# Side-chain swaps in a minibinder against a Lysobacter winged helix regulator

The target was a winged helix family transcriptional regulator from Lysobacter, possibly a single domain of it.

Target sequence: MGDLTLRTMTCPDPPLLVFDDIAIDLNGRRLLRAGEEQPLDPRAFAVLCLLARSPGQVFSPEEILDEVWGHRRVPPGAVGQIVGVLRAALGDDVHQPRYLHAVRGYGYRFDRPDG

Starting binder sequence: SLAEYIRRLYEELRREIEEEAAEFPEFQAYLKRQLRRLFEKGASPEALRKYARAAKWAARYLRRRRNQ

In silico complex, binder last:
Amino acid sequence: MGDLTLRTMTCPDPPLLVFDDIAIDLNGRRLLRAGEEQPLDPRAFAVLCLLARSPGQVFSPEEILDEVWGHRRVPPGAVGQIVGVLRAALGDDVHQPRYLHAVRGYGYRFDRPDG
Amino acid sequence: SLAEYIRRLYEELRREIEEEAAEFPEFQAYLKRQLRRLFEKGASPEALRKYARAAKWAARYLRRRRNQ
């Protein structure tokens, strides 16, 4: 039984994350929706990558700043503005989100349909 | 029957993914596993087709990306 468990824990990440009509090339830093590349600036993609690599994990705005900016000297609401950009690129709806969830009082979470 | 139709659709889409991702065995396995999960959860024909299109685009993209 240990070999199956170890193989599950050590399975390599796929070269792209694919779900619904979304594909994310984490290493090539590109987002595709319905077969079309969605332009994202490097910071927006970095936030997407941070969240999508840890589905279900809630990240506070401060954690996102620390991981993506490396500092907190940013305009108020910068993380929220980037989340809005990501929703548009993913075709997500802020009122009925599929992927990007605001967890009131805590931060943001990325959900995948199967993950 | 509807169930038989959806099963045949699933099998056809699986073959299409296998062909498109033949150069990437591990990625092919990932893509097929995701399609199987959708089928086993009772995904609609529309959802299966939508995923399969994305899977094939991803395989083509990966091939192009690797050749650059």

All structures and outcomes described here were predicted by computation, and none was verified by measurement.

## Candidate 1: Q34G and K50Y

The binder bearing Q34G and K50Y was predicted to stick to the target far worse than the starting design. Binder Gln34, in helix 2, had grazed target Val18, while Lys50, in helix 3, had rested against target Asp20 and Asp21. The candidate could not be placed reliably. Glycine may have destabilized its helix, and tyrosine removed a positive charge beside two acids, but the effects could not be separated.

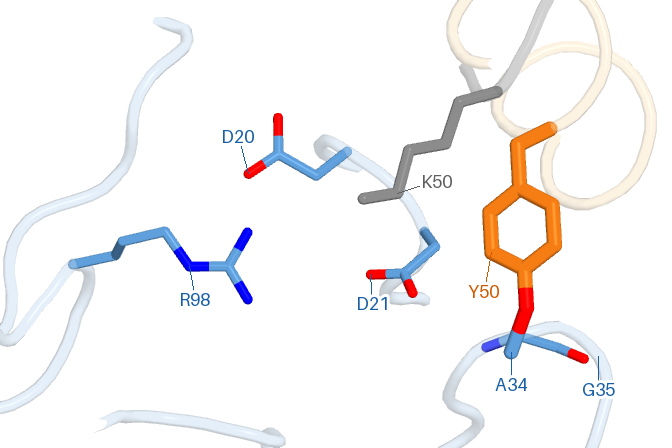
K50Y with target Asp20, Asp21 and Arg98, showing the old side chain in gray, the new one in orange and target residues in blue. Each close-up shows one of several predicted models, with close polar atoms joined by dashes; only those that persist from model to model count as bonds in the text.

## Candidate 2: F27Y

The F27Y variant's predicted affinity decreased sharply against the parent sequence, the best design up to that point. Binder Phe27, in helix 2, had nestled against target Pro14, Pro15, Leu16 and Val18. With tyrosine, no dependable complex emerged, perhaps because this nonpolar patch offered the added hydroxyl no partner.

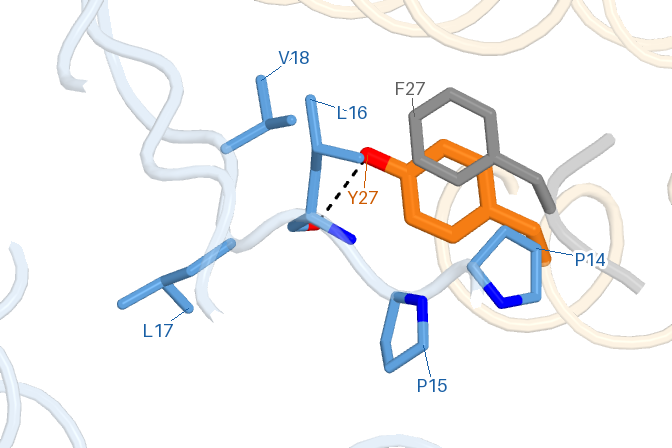
F27Y beside target Pro14, Pro15, Leu16 and Val18.

## Candidate 3: Y30D and Q34E

With Y30D and Q34E, modelled binding went down steeply. Binder Tyr30, in helix 2, had covered target Pro14 and Val18 and hydrogen-bonded to the Val18 backbone. Aspartate only brushed Pro14, and binder Glu34 found no steady partner. Losing the ring and its hydrogen bond was a plausible cause, though neither swap was tested alone.

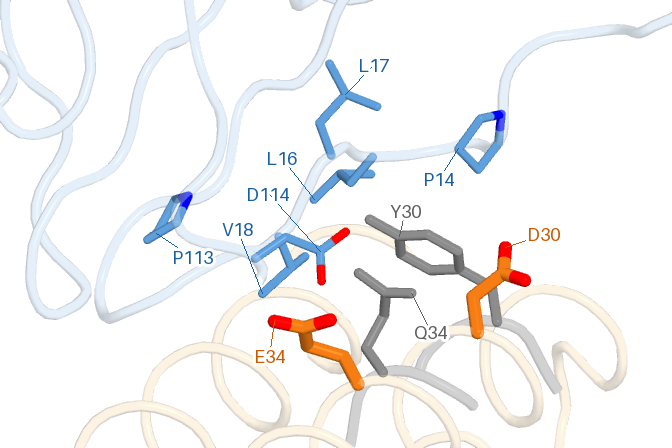
Y30D and Q34E with target Pro14, Val18, Pro113 and Asp114.

## Candidate 4: K50R

What K50R did to predicted binding was weaken it. The binder's lysine had touched target Asp20 and Asp21, close to the like-charged target Arg98. Arginine kept only Asp21, suggesting that side-chain shape mattered here as well as charge.

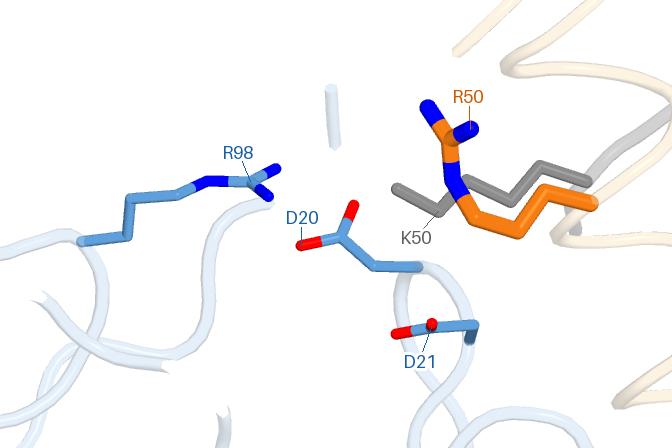
K50R near target Asp20, Asp21 and Arg98.

## Candidate 5: F27W

I'd call F27W a heavy loser for predicted binding. Binder Phe27 had fitted against the target's Pro14, Pro15, Leu16 and Val18, whereas the tryptophan candidate had no convincing placement. The larger ring may have been too bulky for that patch.

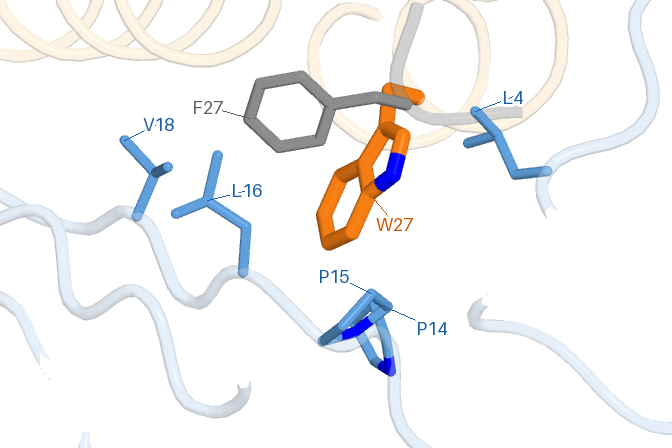
F27W with target Leu4, Pro14, Pro15, Leu16 and Val18.

## Candidate 6: F27I

Upon F27I, the complex was predicted to form less readily. Of the phenylalanine's target partners, isoleucine retained only Leu16. In helix 3, binder Tyr61 also lost target Leu16, and binder Leu62 lost target Pro15. Being nonpolar was apparently insufficient without the reach of a flat ring.

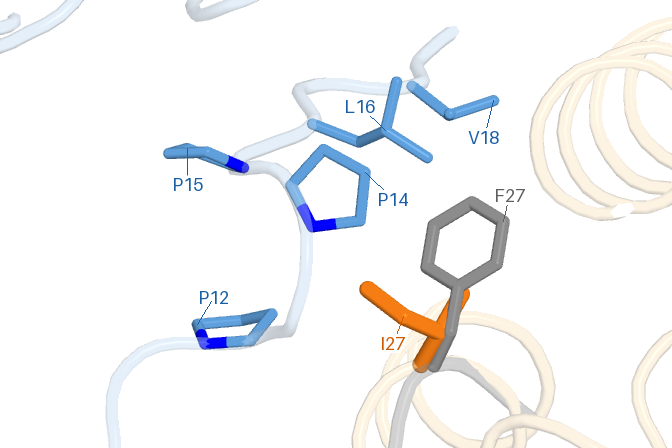
F27I among target Pro14, Pro15, Leu16 and Val18.

## Candidate 7: Y30Q

The binder bearing Y30Q was expected to stick worse than the parent sequence. Glutamine kept target Pro14 and made a backbone hydrogen bond to target Leu16, but gave up Val18 entirely. Binder Leu62 also lost target Pro15. A replacement hydrogen bond seemed unable to make up for the missing ring.

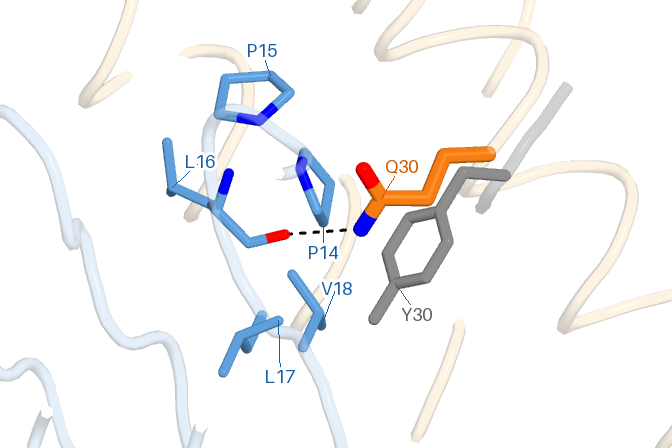
Y30Q alongside target Pro14, Leu16 and Val18.

## Candidate 8: F27K and R65N

With F27K and R65N, computed affinity decreased greatly, and no reliable bound arrangement was found. One swap put a charge where binder Phe27 had met the target's nonpolar patch. The other removed the salt bridge from binder Arg65, in helix 3, to target Asp25. Either could have done the damage.

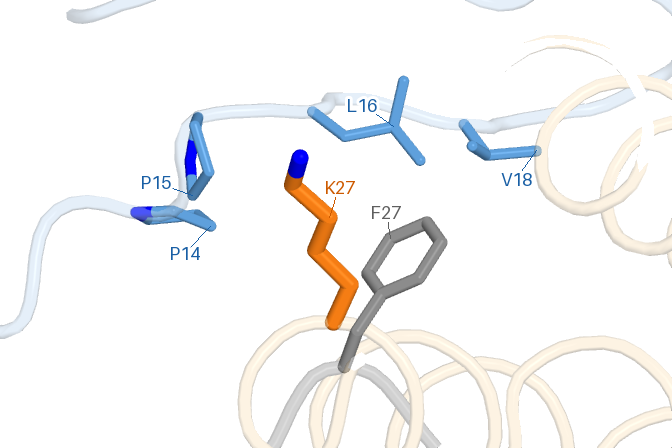
F27K beside target Pro14, Pro15, Leu16 and Val18.

## Candidate 9: W57M

A note on W57M: predicted binding went up substantially, and this candidate became the parent sequence. In binder helix 3, methionine touched target Ala34 and Gly35, just as tryptophan had, so the local contacts did not explain the gain. Elsewhere, binder Lys50 no longer sat close to target Arg98, which may have eased repulsion.

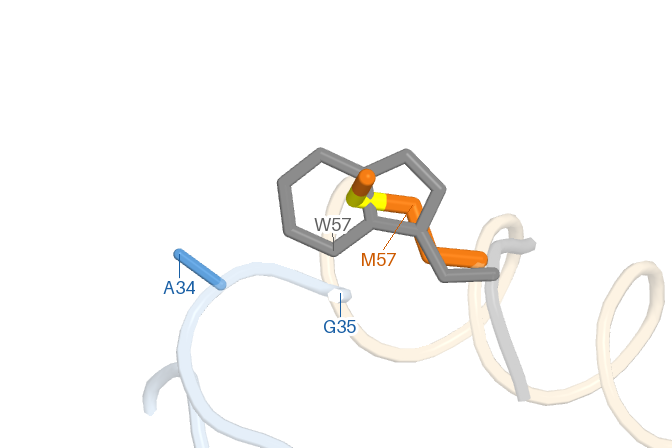
W57M next to target Ala34 and Gly35.

## Candidate 10: R37T and L38F

What R37T and L38F did to modelled binding was weaken it relative to the new parent sequence. In helix 2, binder Arg37 had lacked a steady partner and Leu38 had only skimmed target Gly115. Thr37 now reached target Asp114, Phe38 met target Pro113 and Asp114, and binder Tyr51 gained target Phe19. These added contacts left the decline unexplained.

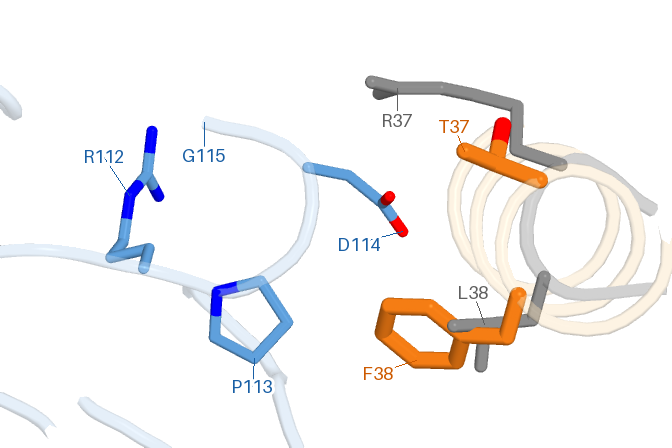
R37T and L38F with target Arg112, Pro113, Asp114 and Gly115.

## Candidate 11: F27Y

I'd call F27Y, this time on top of W57M, a severe loser for computed binding. Binder Phe27 had lain against target Pro15, Leu16 and Val18, and tyrosine again left no trustworthy complex. The repeat strengthened the inference that this site disfavored a hydroxyl.

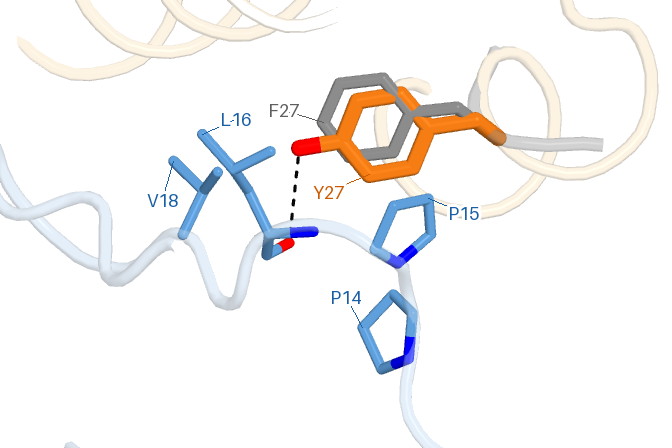
F27Y with target Pro14, Pro15, Leu16 and Val18.

## Candidate 12: L62M

Upon L62M, the complex was expected to form less readily. Both side chains at this helix 3 position contacted target Pro15 and Leu16, but binder Arg65 now lay near target Arg30. That repulsion, or the cost of ordering a more flexible methionine, may have been responsible.

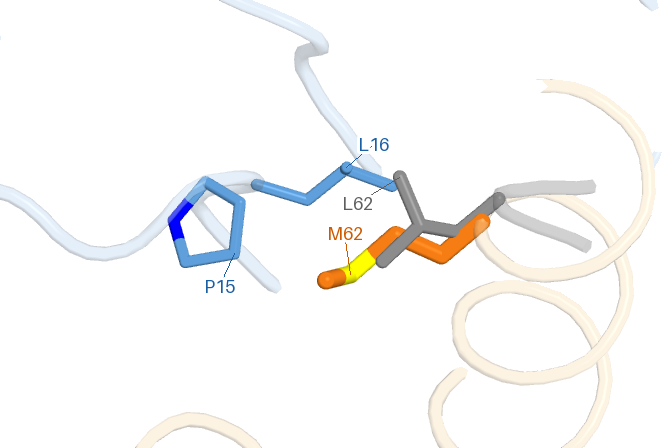
L62M beside target Pro15 and Leu16.

## Candidate 13: Q34E and A54T

The binder bearing Q34E and A54T was predicted to stick far better than the parent sequence, and both swaps were carried forward with W57M. Where binder Gln34 had grazed target Val18, glutamate formed a salt bridge with target Arg112. Binder Ala54, in helix 3, had touched only target Asp21; threonine added Val18, Ile22 and a hydrogen bond to the Asp20 backbone, contacts suited to its methyl and hydroxyl groups.

Binder Arg37 also gained target Arg112 and a hydrogen bond to the Pro113 backbone, and binder Ala47 reached target Gly115, while binder Met57 left target Ala34 and Gly35. Neither swap could be credited alone. Glu34 had made no such bridge alongside Y30D, so its role probably depended on its neighbors.

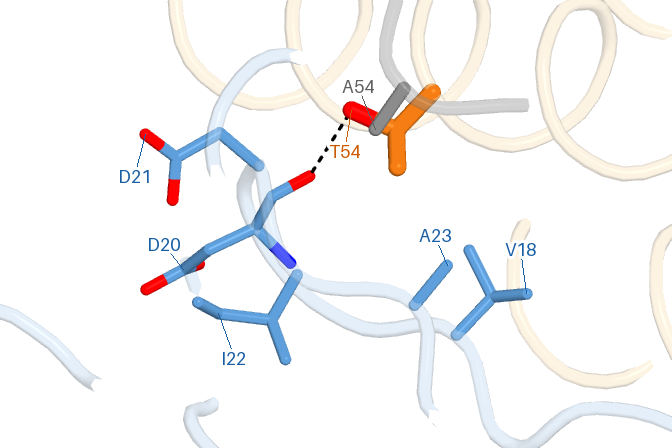
A54T among target Val18, Asp20, Asp21 and Ile22.

## Candidate 14: Y30L and R37D

With Y30L and R37D, predicted affinity decreased from that of the new parent sequence. Binder Leu30 kept target Pro14 but lost Val18 and its backbone hydrogen bond. Binder Asp37 held none of arginine's contacts, which had included a salt bridge to target Asp114 and the bond to Pro113. Binder Phe27, Leu38 and Ala47 also shed contacts. Repulsion from Asp114 may have added to the loss of the ring.

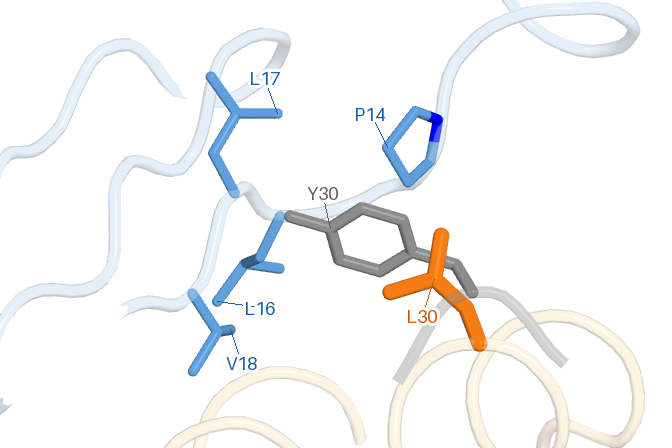
Y30L near target Pro14, Leu16 and Val18.

## Candidate 15: M57F

A note on M57F: modelled binding stayed about where it was, and methionine was retained. In this parent sequence, binder Met57 leaned on target Leu32. Phenylalanine kept that contact and added target Gly35, while binder Phe27 lost target Val18, possibly an even trade.

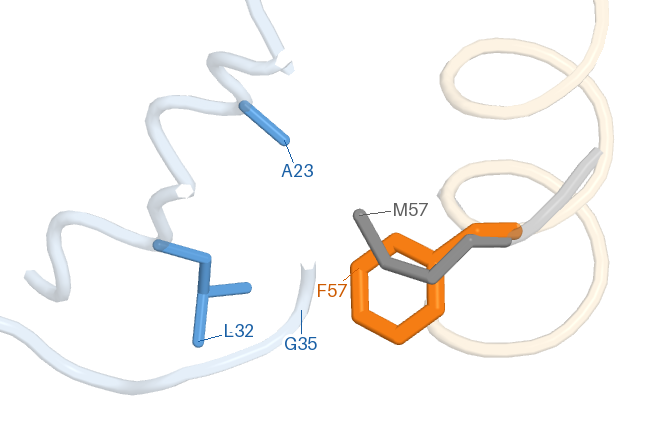
M57F with target Ala23, Leu32 and Gly35.

## Candidate 16: E26D

What E26D did to predicted binding was leave it essentially as it was, and the swap was not kept. Neither acid at this helix 2 position made steady contact with the target, which probably explained why length mattered little.

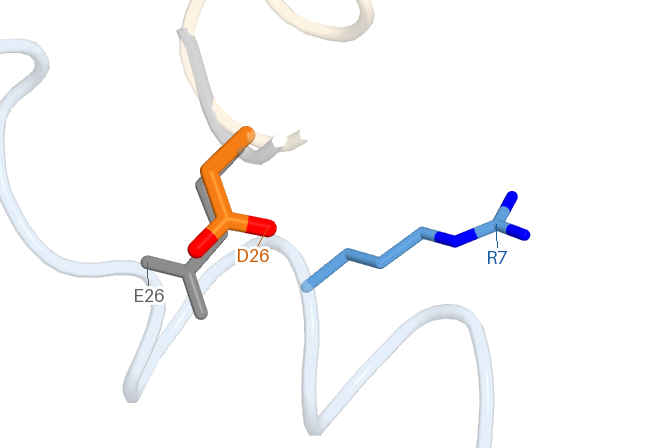
E26D with target Arg7.

## Candidate 17: L31Q and E34Q

I'd call the pair L31Q and E34Q a major loser for predicted binding. In helix 2, binder Leu31 had rested on target Val18, and binder Glu34 had paired with target Arg112. The swaps made the first polar and the second neutral, and the binder could no longer be placed with confidence. Their separate costs remained unknown.

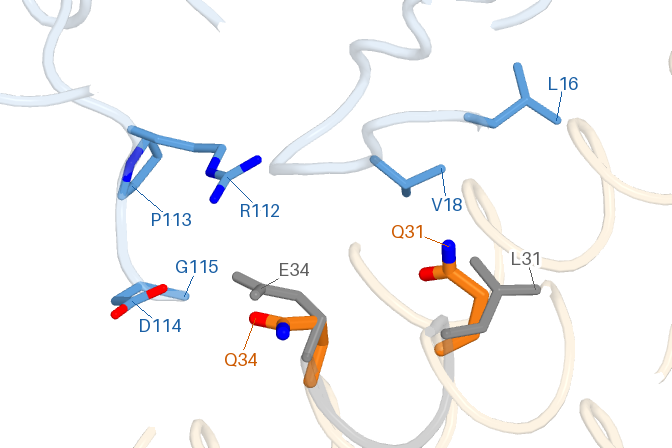
L31Q and E34Q with target Leu16, Val18, Arg112 and Asp114.

## The resulting design: Q34E, A54T and W57M

Candidate 13 was the best overall. It had a confidently modelled interface and was predicted to bind far better than the starting design.

Final binder sequence: SLAEYIRRLYEELRREIEEEAAEFPEFQAYLKRELRRLFEKGASPEALRKYARTAKMAARYLRRRRNQ

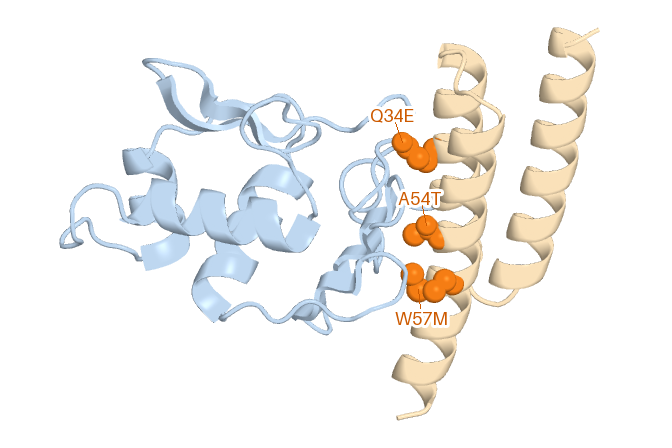
The whole final complex, with the target in pale blue, the binder in pale orange and the Q34E, A54T and W57M side chains as orange spheres.

## What the predictions favored

The predictions favored a closely fitted nonpolar core over target Pro14, Pro15, Leu16 and Val18, supplied by binder Phe27, Tyr30, Leu31, Tyr51, Tyr61 and Leu62. Phenylalanine outperformed every alternative tried at position 27. Tyrosine at 30 offered both a ring and a hydrogen bond to the target backbone, and leucine beat methionine at 62.

Around that core, they favored complementary polar groups: binder Lys50 beside target Asp20 and Asp21, and the combination of Glu34, facing target Arg112, with Thr54, bonded to the target's Asp20 backbone. Binder Arg37 paired with target Asp114, and binder Tyr61 and Arg65 engaged target Asp25, though none of these three was probed alone. At binder position 57, methionine did much better than tryptophan, and phenylalanine later matched it.

The predictions argued against a hydroxyl, a larger ring or a small branched side chain at binder position 27, against removing the ring at 30, and against arginine at 50. Paired swaps also cautioned, less directly, against a polar residue at 31 or an acid at 37. Extra contacts alone did not guarantee better predicted binding.